On its target, the PTS sugar transporter subunit IIB, this minibinder covers a surface with three parts: a glycine- and serine-containing loop that leads into a helix, a second loop bearing threonines and valines with charged residues nearby, and a largely nonpolar patch on and around another helix.

Target sequence: MKKLLVMCGSGIATSTVVMGKVKAWVAENGYTDKVQLFQSKIAEEINHIDDYDVVISTTVVPDSVKDKVIMGLPLLTGIGTEQLWEEVKKEIEA

Starting binder, 69 residues: SNRAAFVLYMAAFVALDTIGGWKGKKPKNFSDKDIDETIDLIKKEFPKEVNASDKTIRRAILRARREFF

Computed backbone of the complex, before any changes:
Amino acid sequence: MKKLLVMCGSGIATSTVVMGKVKAWVAENGYTDKVQLFQSKIAEEINHIDDYDVVISTTVVPDSVKDKVIMGLPLLTGIGTEQLWEEVKKEIEA
Amino acid sequence: SNRAAFVLYMAAFVALDTIGGWKGKKPKNFSDKDIDETIDLIKKEFPKEVNASDKTIRRAILRARREFF
């Protein structure tokens, strides 16, 4: 029902890592049947951001869409993940 | 120490991917000017995560480029 996009620049190993962490978190928190996951590149999605309920980006986005996107660097570093998940949960339940 | 270096290394990876995507240019082909823009992007977008000199940031960018691109 809710659509969650993991959006990347050129799409390589770190976007796969981030998607794996999102899948695990979704399952752990009981959202498996409530959230559909997508993985795509910013070049393909920049004009379609509003089609998704939650957007996590592993690339820096233009200022015009920053209020629509959760920056995914914490999922790469392992630092600040609690705040990221709180924001994701808020958007799923909105 | 290793935490801060790893955070900078990941920020450099994100910034290289970003600049490469917007320019339509592979990071392996970046000029010195493109690397300077990458430094500026890291400082603008990750000021809380990265507290390092431009020299240190540039080294992290070049390492991330070599390892990921």

The binder's first helix spans this surface, from the target's Gly9 loop past Thr59 and Val60 to the patch around Leu76 and Thr77. Its second helix and the following loop add contacts around target Val60. All structures and outcomes described here come from computation, and none has been measured in a laboratory. Each design makes one change to the reference, which is the best design so far and initially the starting binder.

The change D17L is predicted to impair binding. In the reference, Asp17 on the binder's first helix lies against target Gly9 and forms hydrogen bonds with the backbone of Gly9 and Ser10 and with the Ser10 side chain. Leucine is similar in size, but its side chain cannot make these bonds, which may be why the variant has no reliable placement on the target. Asp17 stays.

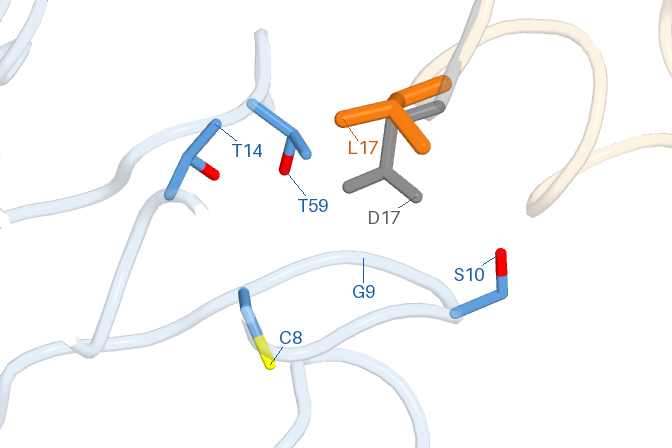
D17L beside target Gly9, Ser10 and Thr59, with the old side chain in gray, the new one in orange and target residues in blue. Only one of the repeated predictions is pictured each time, with dashes for its possible hydrogen bonds; the text follows the consensus of the predictions, so the two can differ.

F46Y, in the loop after the binder's second helix, is predicted to be harmless. Phe46 rests against target Val60 and Leu73, and tyrosine keeps the Leu73 contact, though not the one with Val60. The site appears to accept either aromatic ring, but the added hydroxyl brings no advantage, and the reference keeps phenylalanine.

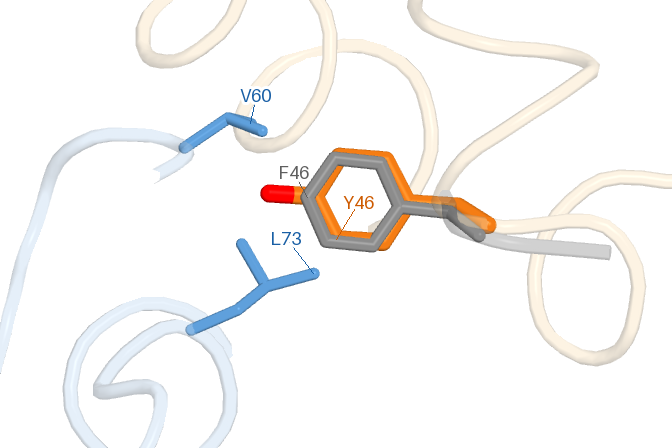
F46Y with target Val60 and Leu73.

At the same position, F46L is expected to hurt. With the ring that meets target Val60 and Leu73 gone, the binding arrangement becomes uncertain. Since tyrosine is tolerated and leucine is not, hydrophobicity alone seems insufficient, and the reach or flat face of a ring probably matters. The change is discarded.

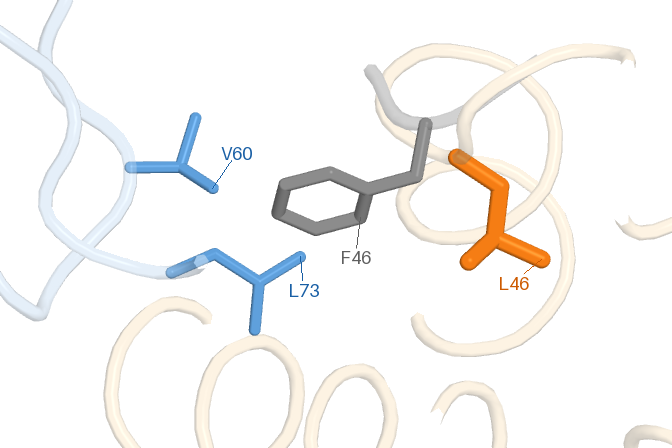
F46L laid onto the reference pose, next to target Val60 and Leu73.

R3I is predicted to be neutral. Arg3, near the start of the binder's first helix, leans on target Ile79, whereas the shorter isoleucine only grazes it. That this contact can fade at no evident cost suggests that it contributes little. The reference is unchanged.

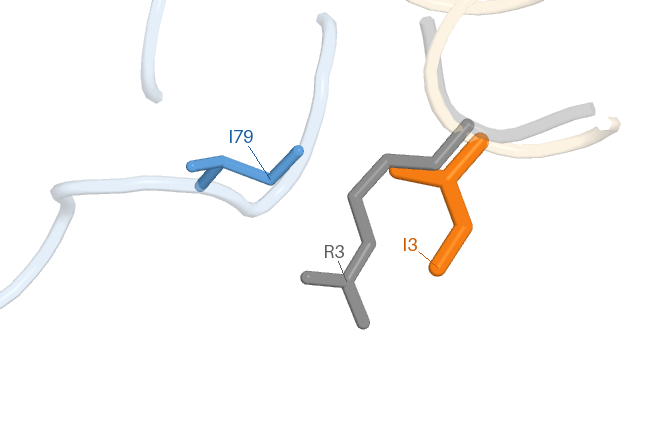
R3I and target Ile79.

W22R, on the first helix, is expected to enhance affinity greatly. Both tryptophan and arginine only brush target Val60, so the local contacts do not explain the gain, although binder Phe46 picks up a contact with target Met71. A flexible, charged side chain may suit this edge of the interface better than a large ring with little to cover. This design becomes the reference.

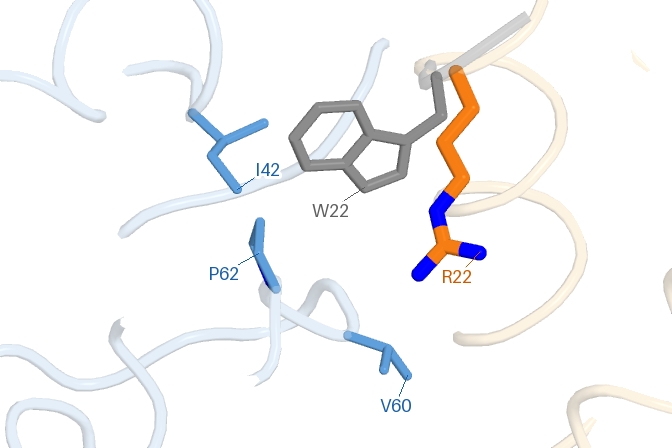
W22R near target Ile42, Val60 and Pro62.

Reversing the new charge with R22D is predicted to be strongly deleterious. Arg22 just reaches target Val60, while aspartate makes no lasting contact with the target. Losing so light a touch hardly accounts for so large an effect. One possibility is that a negative charge is unwelcome near the target loop that carries Asp63. Arg22 is retained.

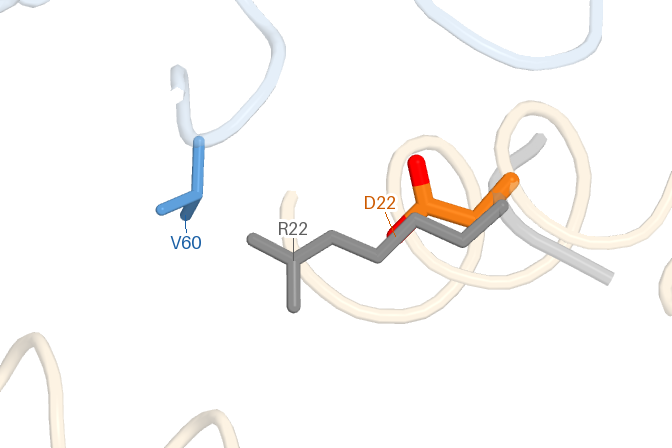
R22D alongside target Val60.

D17S is expected to reduce affinity sharply. In the current reference, binder Asp17 bonds to the backbone of target Gly9, Ser10 and Gly11, as well as to the Ser10 side chain. A run of backbone NH groups like this is a classic site for an anion. Serine is polar but shorter and uncharged, so it presumably cannot engage the whole loop, and the variant cannot be positioned with confidence. It is set aside.

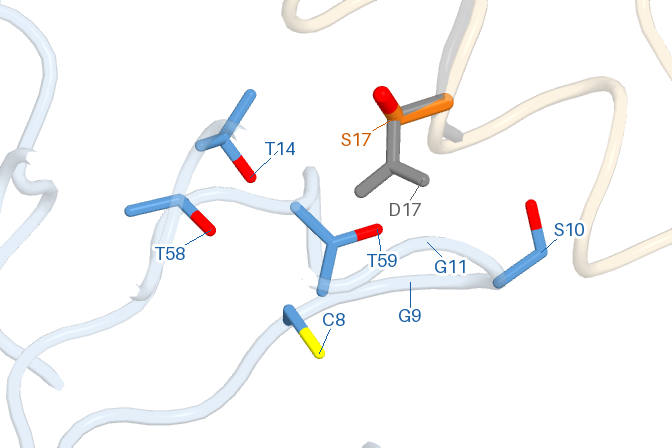
D17S superimposed on the reference pose at the target loop from Cys8 to Gly11.

E45Y, on the binder's second helix, is predicted to be very harmful. Glu45 lies against target Val60 and forms a salt bridge with Lys66, although it also sits near the like charge of Asp63. Tyrosine preserves the Val60 contact but removes both charge interactions, and binder Phe46 loses touch with target Met71. The salt bridge seems to be worth more than relief from the repulsion, and Glu45 remains.

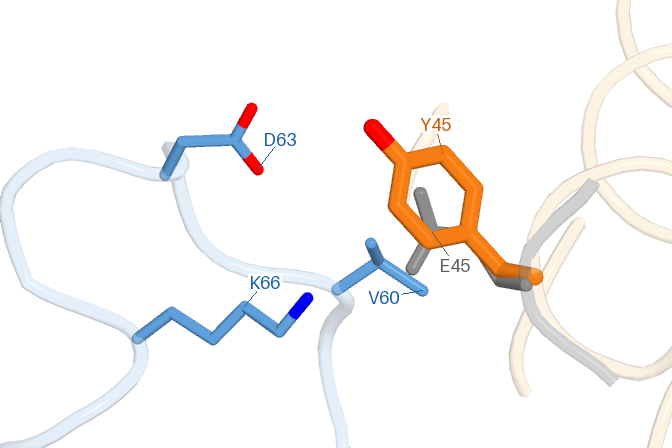
E45Y among target Val60, Asp63 and Lys66.

F13R is predicted to improve binding. Phe13, on the binder's first helix, covers target Ala13 and Thr14. Arginine trades that packing for a hydrogen bond to Thr14, while Phe68 on the binder's third helix comes into contact with target Ala13. The gain may come from giving the threonine a polar partner while the alanine still has a nonpolar one. The new reference carries W22R+F13R.

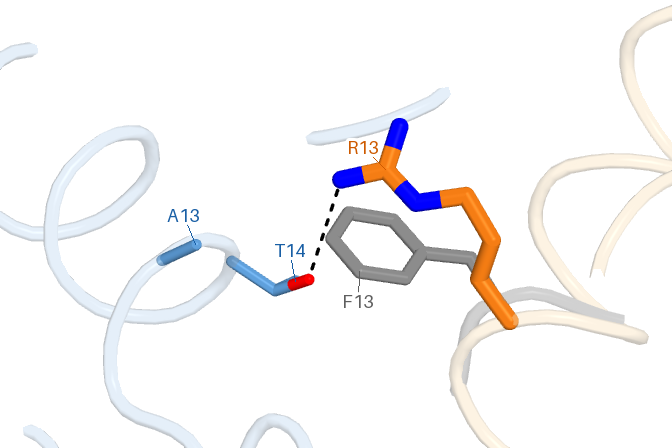
F13R facing target Ala13 and Thr14.

M10A, also on the first helix, is expected to reduce affinity. The long side chain of Met10 fits against target Leu76 and Thr77, whereas alanine only skims these residues and Leu73. Binder Val14 gains a contact with target Thr59, but the binder loses the Arg13 hydrogen bond and the contacts of Phe46 and Phe68 with target Met71 and Ala13, respectively. Methionine may therefore help seat the whole binder, and it is kept.

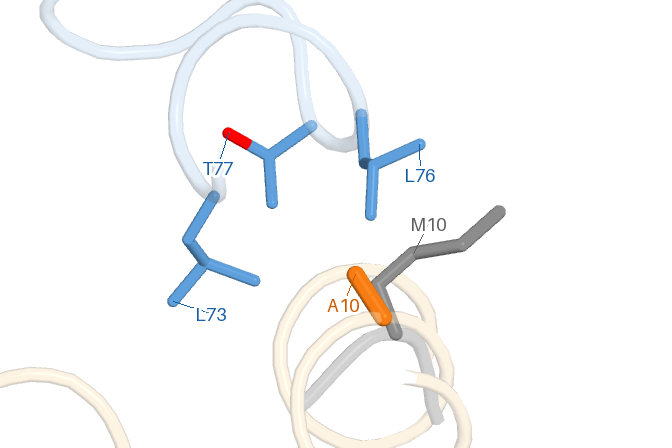
M10A opposite target Leu73, Leu76 and Thr77.

T18A is predicted to impair binding severely. Thr18, on the binder's first helix, touches target Val60 and forms hydrogen bonds with Thr59 and the Val60 backbone. Alanine keeps the packing but has no hydroxyl for the bonds. In addition, binder Asp17 loses its bond to target Gly9, and binder Phe46 parts from target Val60 and Met71. A new contact between binder Val14 and target Thr59 evidently does not compensate, so Thr18 stays.

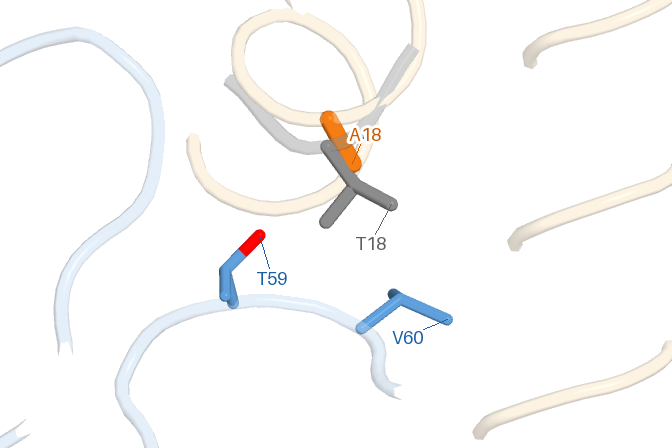
T18A with target Thr59 and Val60.

D17V is expected to hurt greatly. The binder's hydrogen bonds to target Gly9, Ser10 and Gly11 come from the Asp17 carboxylate, and with valine no dependable binding arrangement emerges. A nonpolar side chain would probably shield the loop's NH groups from water while offering them no partner. The change is not carried forward.

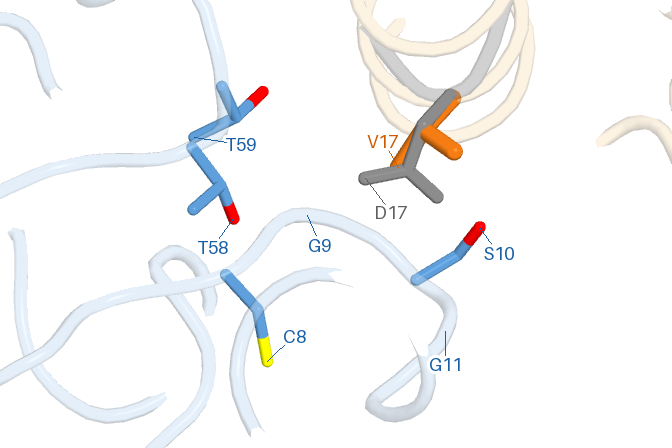
D17V overlaid on the reference pose, near target Gly9, Ser10 and Gly11.

A11I is predicted to leave binding about the same. Ala11, on the binder's first helix, scarcely reaches target Leu73, and the larger isoleucine makes full contact with it. However, binder Arg13 loses its bond to target Thr14, and binder Phe46 its contact with target Met71. The local gain and the losses elsewhere plausibly cancel, and the reference keeps alanine.

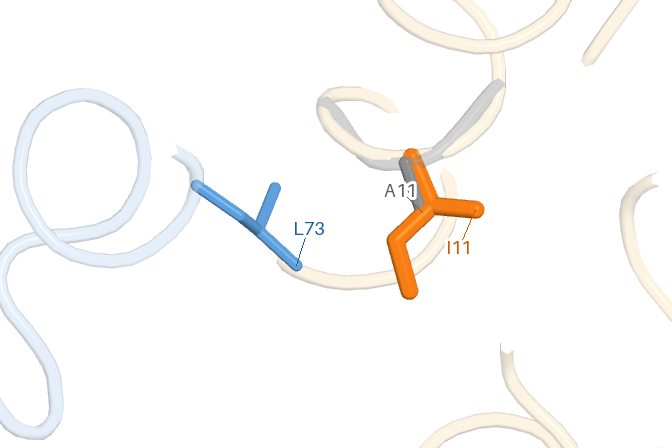
A11I next to target Leu73.

L41W, on the second helix, is predicted to be highly deleterious. Leu41 sits against target Val60, which also touches binder Thr18, Glu45 and Phe46. With tryptophan, the binder's position on the target is uncertain. The likeliest reading is that the bulky indole does not fit into this shared space. Leu41 is retained.

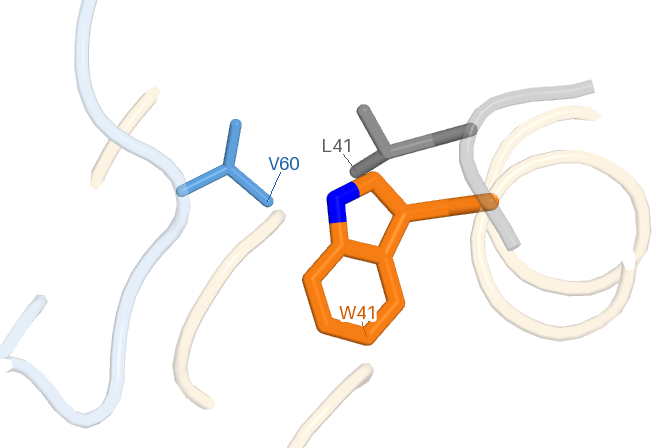
L41W beside target Val60.

D17T is expected to reduce affinity substantially. Threonine offers a hydroxyl in place of the carboxylate that binds the target loop from Gly9 to Gly11, and again there is no trustworthy placement. Small polar residues thus fail to replace binder Asp17, just as nonpolar ones do, which points to the charge and geometry of the carboxylate. The reference stands.

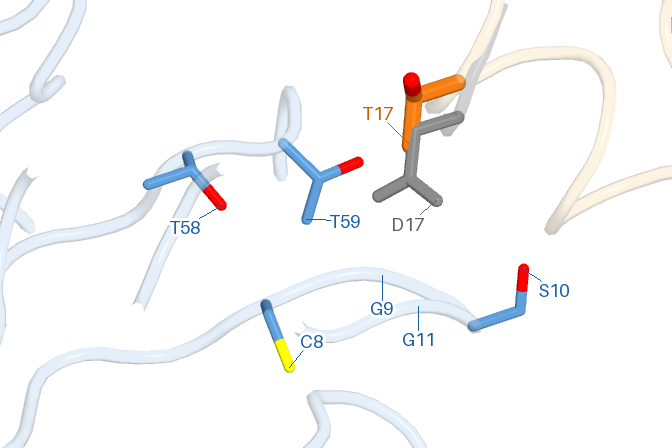
D17T at target Gly9, Ser10 and Gly11, with Thr58 and Thr59 also drawn.

F68I, on the binder's third helix, is predicted to be harmless. Phe68 touches target Ala13, while isoleucine has no persistent contact with the target. This packing therefore appears dispensable, which suggests that the benefit of F13R owes more to the arginine itself than to the Phe68 contact that came with it. As nothing is gained, Phe68 stays.

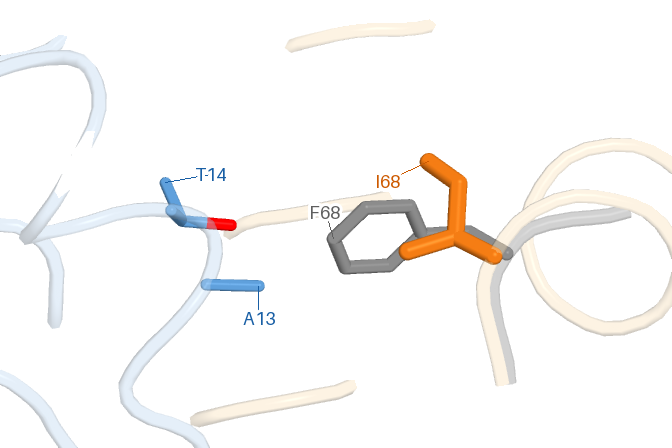
F68I near target Ala13 and Thr14.

R22A is predicted to be harmful. In the present reference, binder Arg22 forms a hydrogen bond with the backbone of target Val60, a bond not seen when the arginine first enters the design. Alanine falls short of the target. Taken with the results for tryptophan and aspartate, this suggests that the position favors a long, positively charged hydrogen bond donor. Arg22 remains.

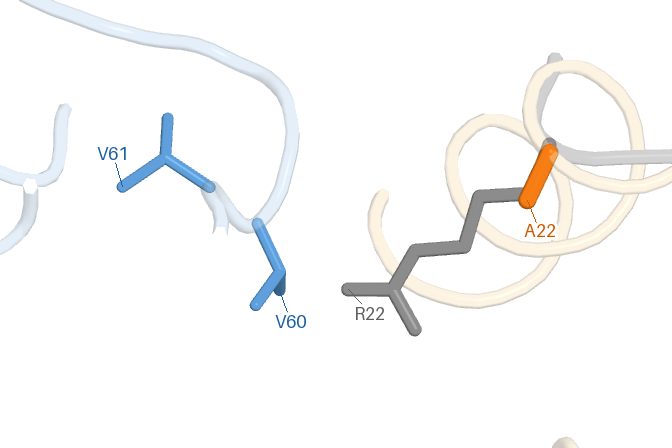
R22A with target Val60 and Val61.

The best design overall is W22R+F13R. It is predicted to bind far better than the starting binder, and its interface is modelled with confidence.

Final sequence: SNRAAFVLYMAARVALDTIGGRKGKKPKNFSDKDIDETIDLIKKEFPKEVNASDKTIRRAILRARREFF

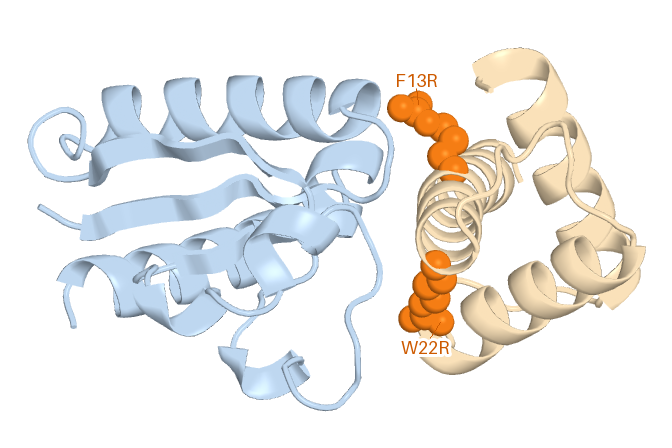
The whole final complex, with the target in pale blue, the binder in pale orange and the side chains from W22R+F13R as orange spheres.

Against this target, the predictions favor a binder with two neighboring polar anchors on its first helix. Position 17 calls for aspartate, whose carboxylate meets the target backbone from Gly9 to Gly11, and position 18 for threonine, whose hydroxyl engages target Thr59 and the Val60 backbone. On either side, arginine is preferred to the original aromatic residues, with binder Arg13 bonding to target Thr14 and binder Arg22 to the backbone of target Val60.

Around these anchors, the predictions favor side chains matched to their sites in size and charge: a long nonpolar one such as methionine at binder position 10 for target Leu76 and Thr77, leucine at 41 for Val60, glutamate at 45 for Lys66, and an aromatic ring at 46 for Leu73. Binder positions 3, 11 and 68 each accept isoleucine without predicted benefit, so one contact more or less is a poor guide by itself. The changes to avoid are removing the carboxylate at 17 or 45, trimming 10, 18 or 22 to alanine, placing a negative charge at 22, enlarging 41 to tryptophan, and giving up the ring at 46.